# Nanobody replacements against BamE, trial by trial

The target is the outer membrane protein assembly factor BamE from Flavobacteriaceae.

Target sequence: MKNFAFVLLLTLLFSCDFAPGSYPYATKYEISLSETELAERIADFKTNNPEYLPPQALGFEDGRRTEADHWYHLYFKNPKENQVMKTWIRKKSETKTTFAFIGTKDYSNTTTKWKLINKDYEHSENEEVLKEFEEIILSRLDIQQHMKGR

Starting nanobody (VHH), numbered sequentially from its first residue: QVQLQESGGGLVQAGGSLRLSCAASGRTSWILAMGWFRQAPGKEREFVAAITRSRGITKYVDSVKGRFTISRDNSKNTVYLEMNSLKPEDTAVYYCGALPLGQFGYDLPEKYQYWGQGTQVTVSS

A model of the two together, with the target as the first chain:
């Protein structure tokens, strides 16, 4: 009976780690802008910077997964590498939005898995990936005066 | 689940003016931008003008700059197209479109998820 309870507990823990709407490892940034205004700045950025768009053939689509989903999922290509950065935004209040960096995927190989920020990177590499995201994405969205630290 | 309803089309002489309206209903919080497109017989739907919901950023096709003005009233979830100095080549069915949150490309009709039924604008010489 202990072995069955232990196996059941392990499967429940793994299931909880992958539940929709849970991102325990994401690096989150609080932005003092409404959700719509932040989304407009991102849309303007993407319109003017096509090198930051993932190849269409890969099928990464921005938006909500369902109408009940609180997350607006947003994908950016790292213009320096064959890498997609996975993010979302979520309304916190009428004047504040959370912008989260979830992970990266090297799309040079179809078997490559998502690497989660703060989980799947070695410590020093994780800090470099975070700095790169801040430099190539956040700094270019014209939101510096609206940012608080992570 | 956004519905769009255009109005204000009609027949006008060259040099005249019309004002189009497009009222949005349903899940309007899902809208990032609204735009006007037009389609003449035998031609593809072309971009005319767009305005973003929050910042009010506008974009126009070059052929209408200085003659057309897009504006919005967020309290009514409505956008307007003021068309002045109308020319016969402005004759088309005008469609209102809504660009959802998370999309981009205000001038790209393929990015717009919701469309109205269209309103005819005819400019006589």
């Amino acid at each position: 009976m202990k072995n069955f309870a232990f196996v059941l507990l392990l499967t429940l823990l793994f299931s909880c780690d992958f539940a929709p709407g849970s991102y325990p490892y994401a690096t989150k940034y609080e932005i003092s802008l409404s959700e719509t205004e932040l989304a407009e700045r991102i849309a303007d950025f993407k319109t003017n910077n096509p090198e930051y768009l993932p190849p269409q053939a890969l099928g990464f689509e921005d938006g909500r997964r369902t109408e009940a989903d609180h997350w607006y999922h947003l994908y950016f290509k790292n213009p320096k590498e064959n890498q997609v950065m996975k993010t979302w935004i979520r309304k916190k209040s009428e004047t504040k939005t959370t912008f989260a960096f979830i992970g990266t995927k090297d799309y040079s190989n179809t078997t490559t898995k998502w690497k989660l920020i703060n989980k799947d990177y070695e410590h020093s590499e994780n800090e470099e990936v975070l700095k790169e995201f801040e430099e190539i994405i956040l700094s270019r969205l014209d939101i510096q005066q609206h940012m608080k630290g992570r | 689940q956004v519905q769009l309803q255009e109005s204000g089309g009609g027949l006008v002489q060259a040099g005249g003016s019309l004002r189009l309206s497009c009222a949005a209903s349903g899940r309007t919080s899902w809208i990032l931008a609204m735009g006007w497109f037009r389609q003449a017989p035998g031609k593809e739907r072309e971009f005319v003008a767009a305005i973003t919901r929050s910042r009010g950023i506008t974009k126009y096709v070059d052929s209408v700059k200085g003659r057309f003005t897009i504006s919005r009233d967020n309290s009514k979830n409505t956008v307007y197209l003021e068309m002045n100095s109308l020319k016969p080549e402005d004759t088309a069915v005008y469609y209102c479109g809504a660009l959802p949150l998370g999309q981009f490309g205000y001038d790209l009709p393929e990015k717009y998820q919701y469309w109205g039924q269209g309103t005819q604008v005819t400019v006589s010489s």

Every structure and binding outcome below was computed, not measured; the outcomes are plausible, but they remain predictions.

## Trial 1: R53H + R55Q

Computed R53H + R55Q against the incumbent, here the starting nanobody: negative for binding. The incumbent stayed. Both residues sit in CDR2, where histidine replaced one arginine and glutamine the other. Neither the old nor the new binder had a pose the model was sure of, so no contact can explain the drop. What is certain is the chemistry: the pair removes most of the positive charge from this stretch of the loop, which may have hurt.

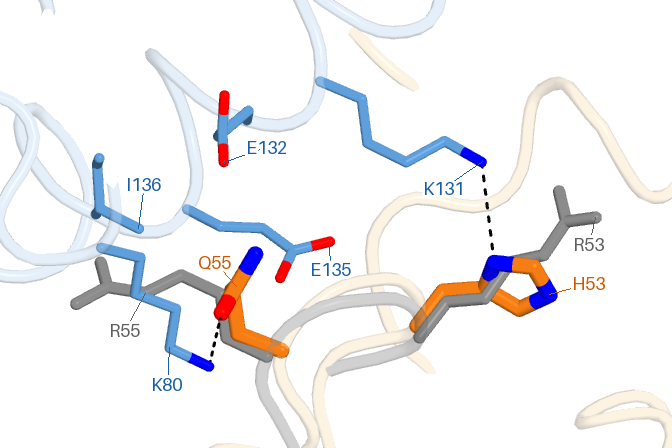
Close-up of R53H + R55Q, with the old side chains in gray, the new ones in orange and target residues K80, K131, E132, E135 and I136 in blue. Dashes in these pictures mark polar contacts in a single prediction; some don't hold up in repeat predictions, and the text doesn't count them.

## Trial 2: S54K + R55E

With S54K + R55E in place, predicted binding fell, and the incumbent was kept. These CDR2 neighbors changed character together: small, polar S54 became a long, positive lysine, while positive R55 became a negative glutamate. The modelled poses were again too uncertain to read contacts from. Reversing the charge at 55 is one possible cause, but the added bulk at 54 is another, and the trial can't separate them.

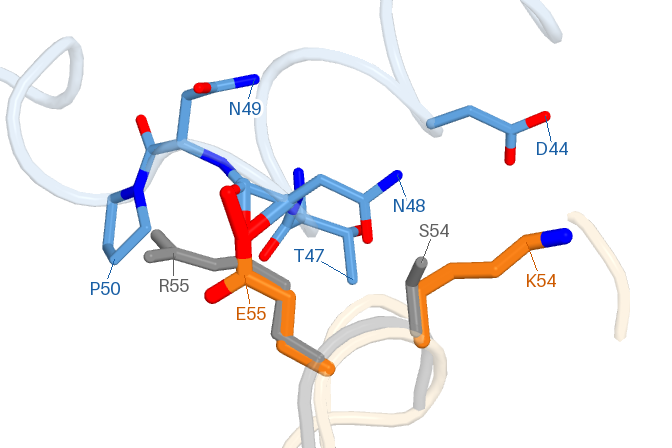
Close-up of S54K + R55E, with target residues D44, T47, N48, N49 and P50.

## Trial 3: G102N

With G102N, the binder was expected to bind less tightly, so the replacement was dropped. G102 is in CDR3, and asparagine gives it a polar side chain where glycine has none. There was still no reliable pose before or after, so the contacts are silent. The extra size may simply have been unwelcome at this position.

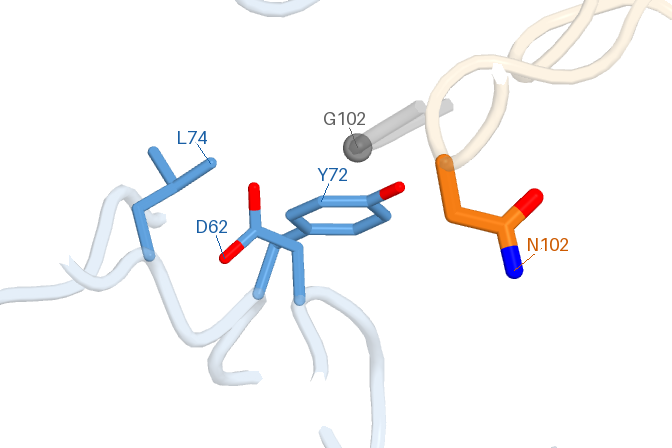
Close-up of G102N, with target residues D62, Y72 and L74.

## Trial 4: T52S + S54A

T52S + S54A was predicted to be highly favorable for binding, a large gain, and the pair was carried forward as the new incumbent. It also brought the first confident pose. In it, the binder's S52 hydrogen-bonds to the target's E40 and rests against it. A54 lies against T36, E37 and E40 on the same target helix, and its backbone hydrogen-bonds to E40.

Both replacements trim the side chain: serine keeps threonine's hydroxyl but loses a methyl, and alanine loses serine's hydroxyl. Smaller residues may let CDR2 sit close to the helix, though the trial doesn't show which one mattered more.

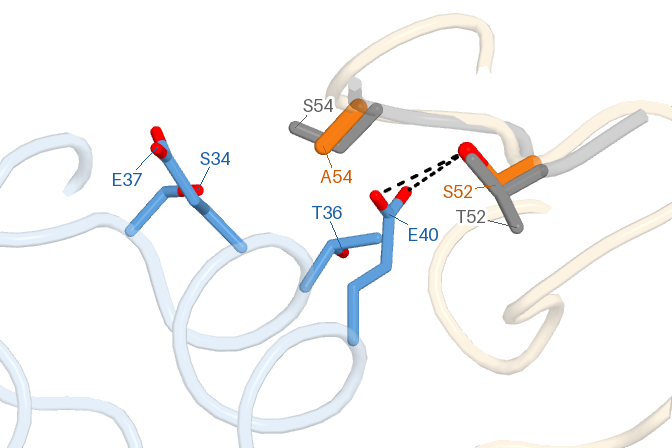
Close-up of T52S + S54A, with target residues S34, T36, E37 and E40.

## Trial 5: G102S + Y106L

Computed G102S + Y106L against the incumbent: strongly negative for binding. The pair was rejected. In the incumbent, G102 made only light contact with the target's A39, D62, Y72 and L74, while Y106, also in CDR3, hydrogen-bonded to D44. With both replaced, the confident pose was gone. Serine adds a side chain at 102, and leucine can't replace tyrosine's side-chain hydrogen bond at 106, so on this evidence alone either could be to blame.

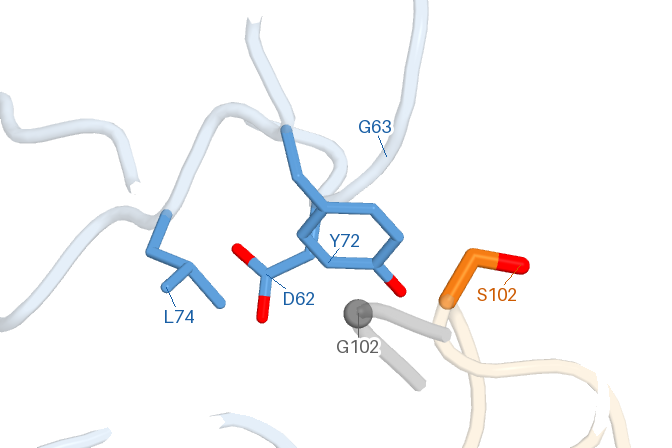
Close-up of the G102S part of the pair, with target residues D62, G63, Y72 and L74.

## Trial 6: L101F

With L101F in place, predicted binding fell, and the incumbent stayed. L101, in CDR3, had been packing against the target's E35, T36 and Y72. Phenylalanine kept those contacts, reached A39 and I89 as well, and gained a backbone hydrogen bond to Y72. On paper that is a richer set of contacts.

Elsewhere, however, the binder's R55 lost its salt bridge with the target's E40. The larger ring may have shifted the binder enough to cost that charge pairing, so more contact at one residue didn't mean a better modelled interface.

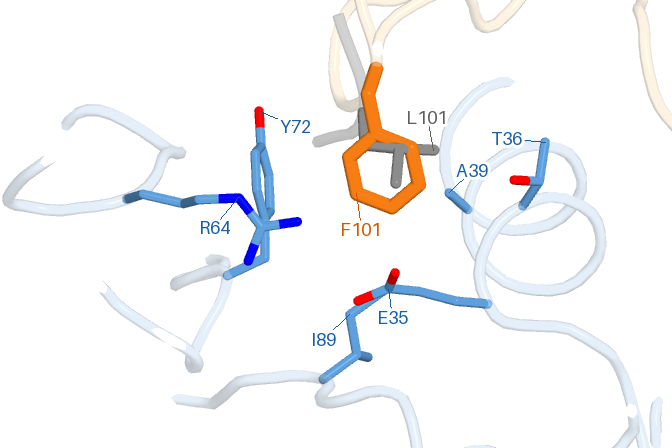
Close-up of L101F, with target residues E35, T36, A39, R64, Y72 and I89.

## Trial 7: Y106L

With Y106L, the binder was expected to bind more tightly, a plain gain, and L106 was carried forward. This is the CDR3 replacement from trial 5, now alone on the same incumbent. The hydrogen bond from Y106 to the target's D44 disappeared, and L106 made no lasting contact of its own. Meanwhile, the binder's R53 began packing against T36.

The lost hydrogen bond evidently wasn't essential in the model, but the contacts only partly account for the gain. The comparison does shed light on trial 5: adding G102S to Y106L is what turned a predicted gain into a large loss.

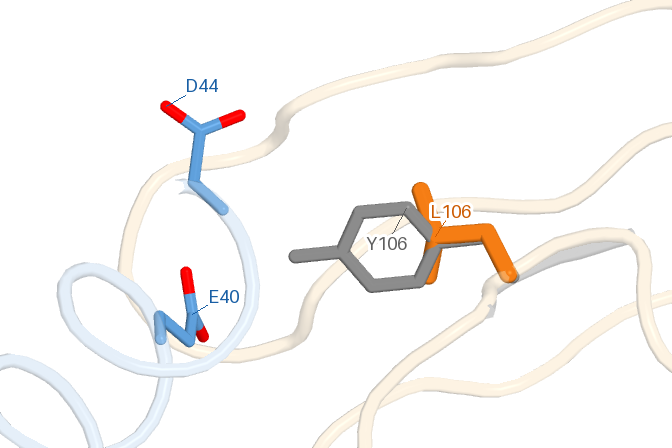
Close-up of Y106L, with target residues E40 and D44.

## Trial 8: P100L

P100L was predicted to be very unfavorable for binding, and it was not kept. P100 opens the part of CDR3 that meets the target, yet it had no steady target contact itself. Leucine is also nonpolar, but with it the model no longer gave a confident pose. No lost contact at position 100 explains so large a drop; an effect on the loop itself is possible, but the contacts don't show one.

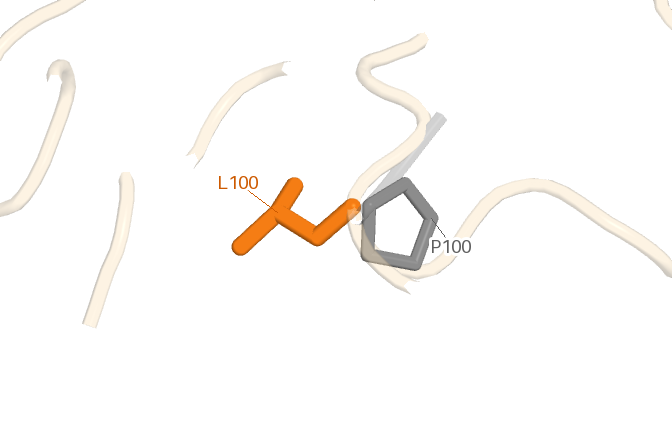
Close-up of P100L, where no target residue is close enough to be drawn.

## Trial 9: L101Y

Computed L101Y against the incumbent: strongly negative for binding. The incumbent kept its leucine, which packs against the target's E35, T36 and Y72. Tyrosine is larger and carries a polar hydroxyl, and with it the confident pose was lost. The likeliest reading is that the space filled by leucine doesn't readily take a bulkier aromatic side chain.

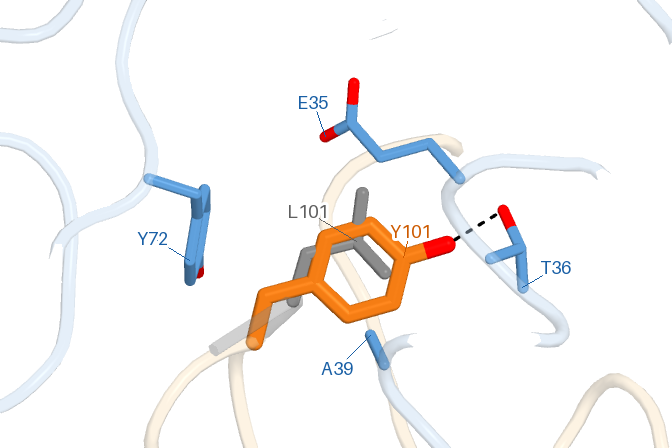
Close-up of L101Y, with target residues E35, T36, A39 and Y72.

## Trial 10: L101F

With L101F in place, predicted binding fell sharply, and the replacement was rejected again. It was the same change as in trial 6, but now on an incumbent carrying L106. This time the model had no confident pose to offer, so leucine's packing against E35, T36 and Y72 had no dependable successor. Phenylalanine lacks tyrosine's hydroxyl, so size is a more likely common problem than polarity.

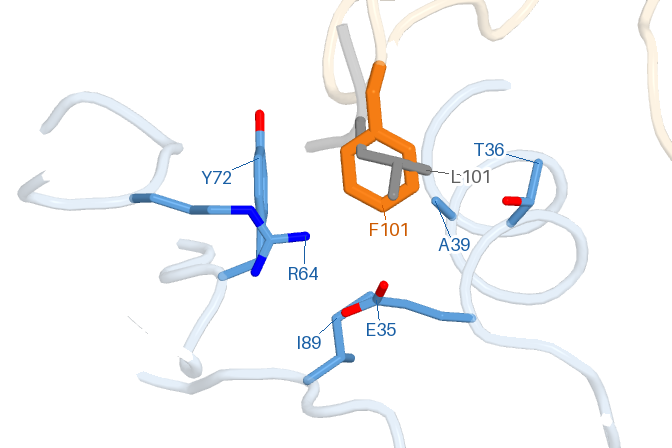
Close-up of L101F on the later incumbent, with target residues E35, T36, A39, R64, Y72 and I89.

## Trial 11: R27N + W30H

With R27N + W30H, the binder was expected to bind much more tightly, and both replacements were carried forward. They sit in CDR1. R27 had been close to the target's R64, positive beside positive; neutral N27 removes that clash, though it makes no steady contact. W30 had packed against R64 and E67, whereas H30 hydrogen-bonds to R64 and Y72 and packs against both.

The pair cost R53 its packing on T36. Less charge repulsion and better polar matching could both have helped, but their shares can't be separated.

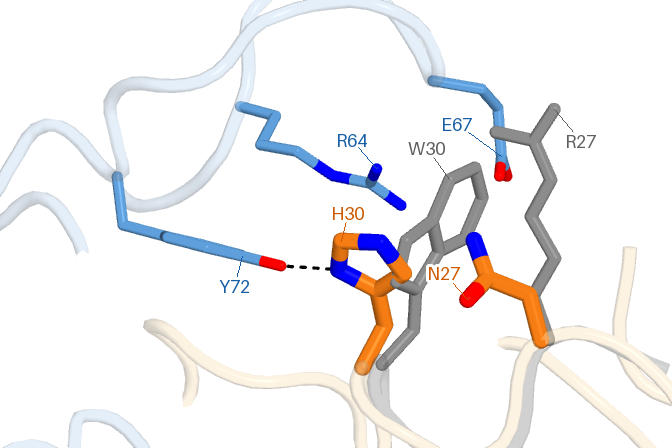
Close-up of R27N + W30H, with target residues R64, E67 and Y72.

## Trial 12: L32K + R53H

L32K + R53H was predicted to be very unfavorable for binding, so the incumbent stayed. The binder's L32, in CDR1, packs against the target's A39 and E40, while R53 in CDR2 hydrogen-bonds to E40 through its backbone. Neither contact survived in a confident pose. Lysine puts a charge where a nonpolar side chain had been meeting A39, which may be part of the trouble, but R53H came along with it.

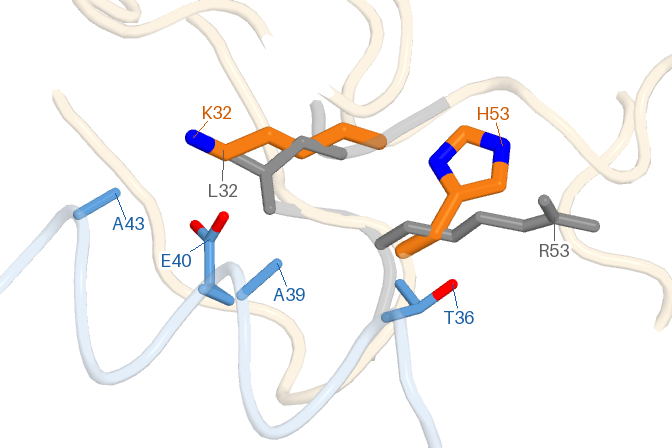
Close-up of L32K + R53H, with target residues T36, A39, E40 and A43.

## Trial 13: Q103Y

Computed Q103Y against the incumbent: strongly negative for binding. The replacement was dropped. The side chain of Q103, in CDR3, hydrogen-bonds to the backbone of the target's D62. Y103 only grazed A43 and D62, without that bond. Tyrosine can hydrogen-bond too, so its bulky ring, rather than a lack of polarity, is the likelier problem.

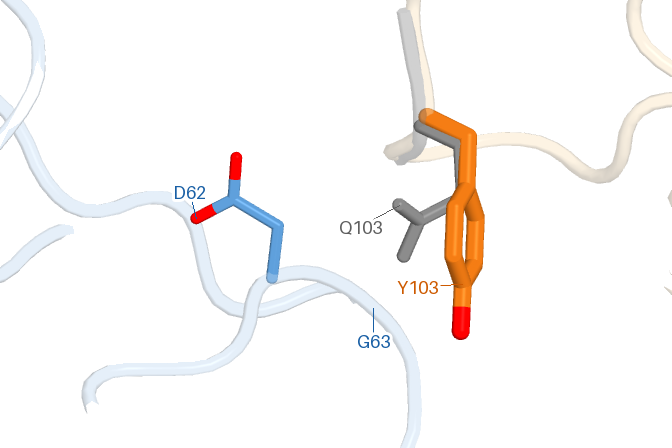
Close-up of Q103Y, with target residues D62 and G63.

## Trial 14: R53V + F104L

With R53V + F104L in place, predicted binding fell sharply, and the incumbent was retained. F104, in CDR3, had packed against the target's A43, K46, T47 and L53, and R53 had its backbone hydrogen bond to E40. Neither replacement had a confident pose. Leucine is nonpolar like phenylalanine but lacks the aromatic ring, so it may fill this site less well. R53V also removes a positive charge, and the two effects remain tangled.

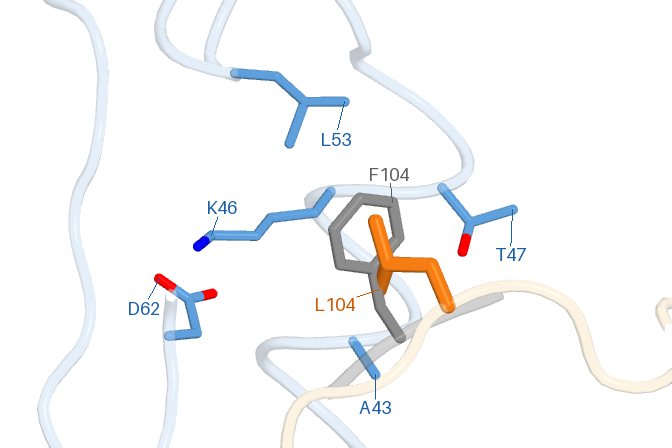
Close-up of the F104L part of the pair, with target residues A43, K46, T47, L53 and D62.

## Trial 15: H30S + L101S

With H30S + L101S, the binder was expected to bind far less tightly, and neither replacement was kept. H30 had been hydrogen-bonding to and packing against the target's R64 and Y72, while L101 packed against E35, T36 and Y72. Serine is much smaller than either, and the confident pose vanished. Losing bulk on both sides of Y72 is a reasonable explanation, though not one that ranks the two positions.

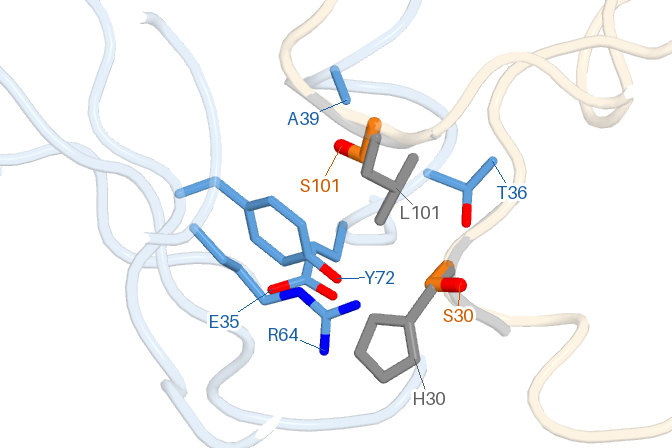
Close-up of H30S + L101S, with target residues E35, T36, A39, R64 and Y72.

## The final design

The best design overall is the incumbent from trial 11, which carries T52S + S54A + Y106L + R27N + W30H. Its predicted binding is far better than the starting nanobody's, and its modelled interface is confident.

Final nanobody: QVQLQESGGGLVQAGGSLRLSCAASGNTSHILAMGWFRQAPGKEREFVAAISRARGITKYVDSVKGRFTISRDNSKNTVYLEMNSLKPEDTAVYYCGALPLGQFGLDLPEKYQYWGQGTQVTVSS

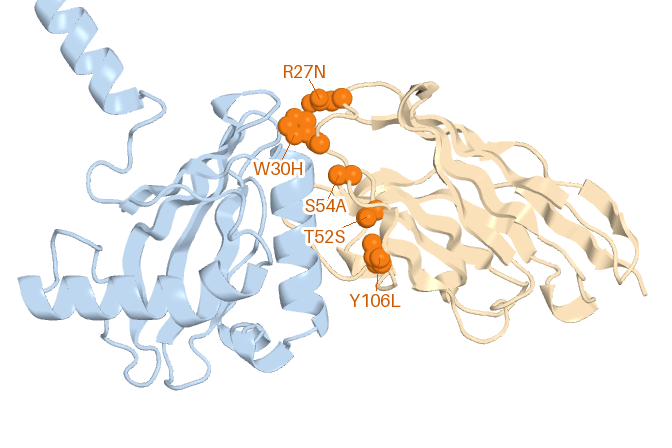
The whole final complex, with the target in pale blue, the binder in pale orange and the side chains that differ from the start shown as orange spheres.

## What this target wants from a binder

The predictions favor a binder that lays CDR2 along the target helix around E37 and E40. Small residues suit positions 52 and 54: S52 and A54 arrived together with a large gain, while lysine at 54 lost alongside R55E. Arginine is the safer choice at 53 and 55, since every replacement tried there lost, but always with a partner. At 55, a positive charge beside E37 and E40 makes sense, even with the target's R41 nearby.

In CDR3, the clearest advice is to keep L101. Phenylalanine and tyrosine both lost there on their own, and serine lost in a pair, which suggests a medium-sized, nonpolar side chain against E35, T36 and Y72. Q103 should stay for its hydrogen bond to the backbone of D62, and P100 and G102 are also best left alone. F104 appears to suit the patch formed by A43, K46, T47 and L53, though its only test was paired. Y106 can become leucine despite losing a hydrogen bond. Y114, which hydrogen-bonds to E67 in the final model, was never varied.

In CDR1, the predictions favor H30 near R64 and Y72, no positive charge at 27 facing R64, and, more tentatively, nonpolar L32 against A39 and E40. The main things to avoid are extra bulk at 101, 102 and 103, and positive charge close to R64.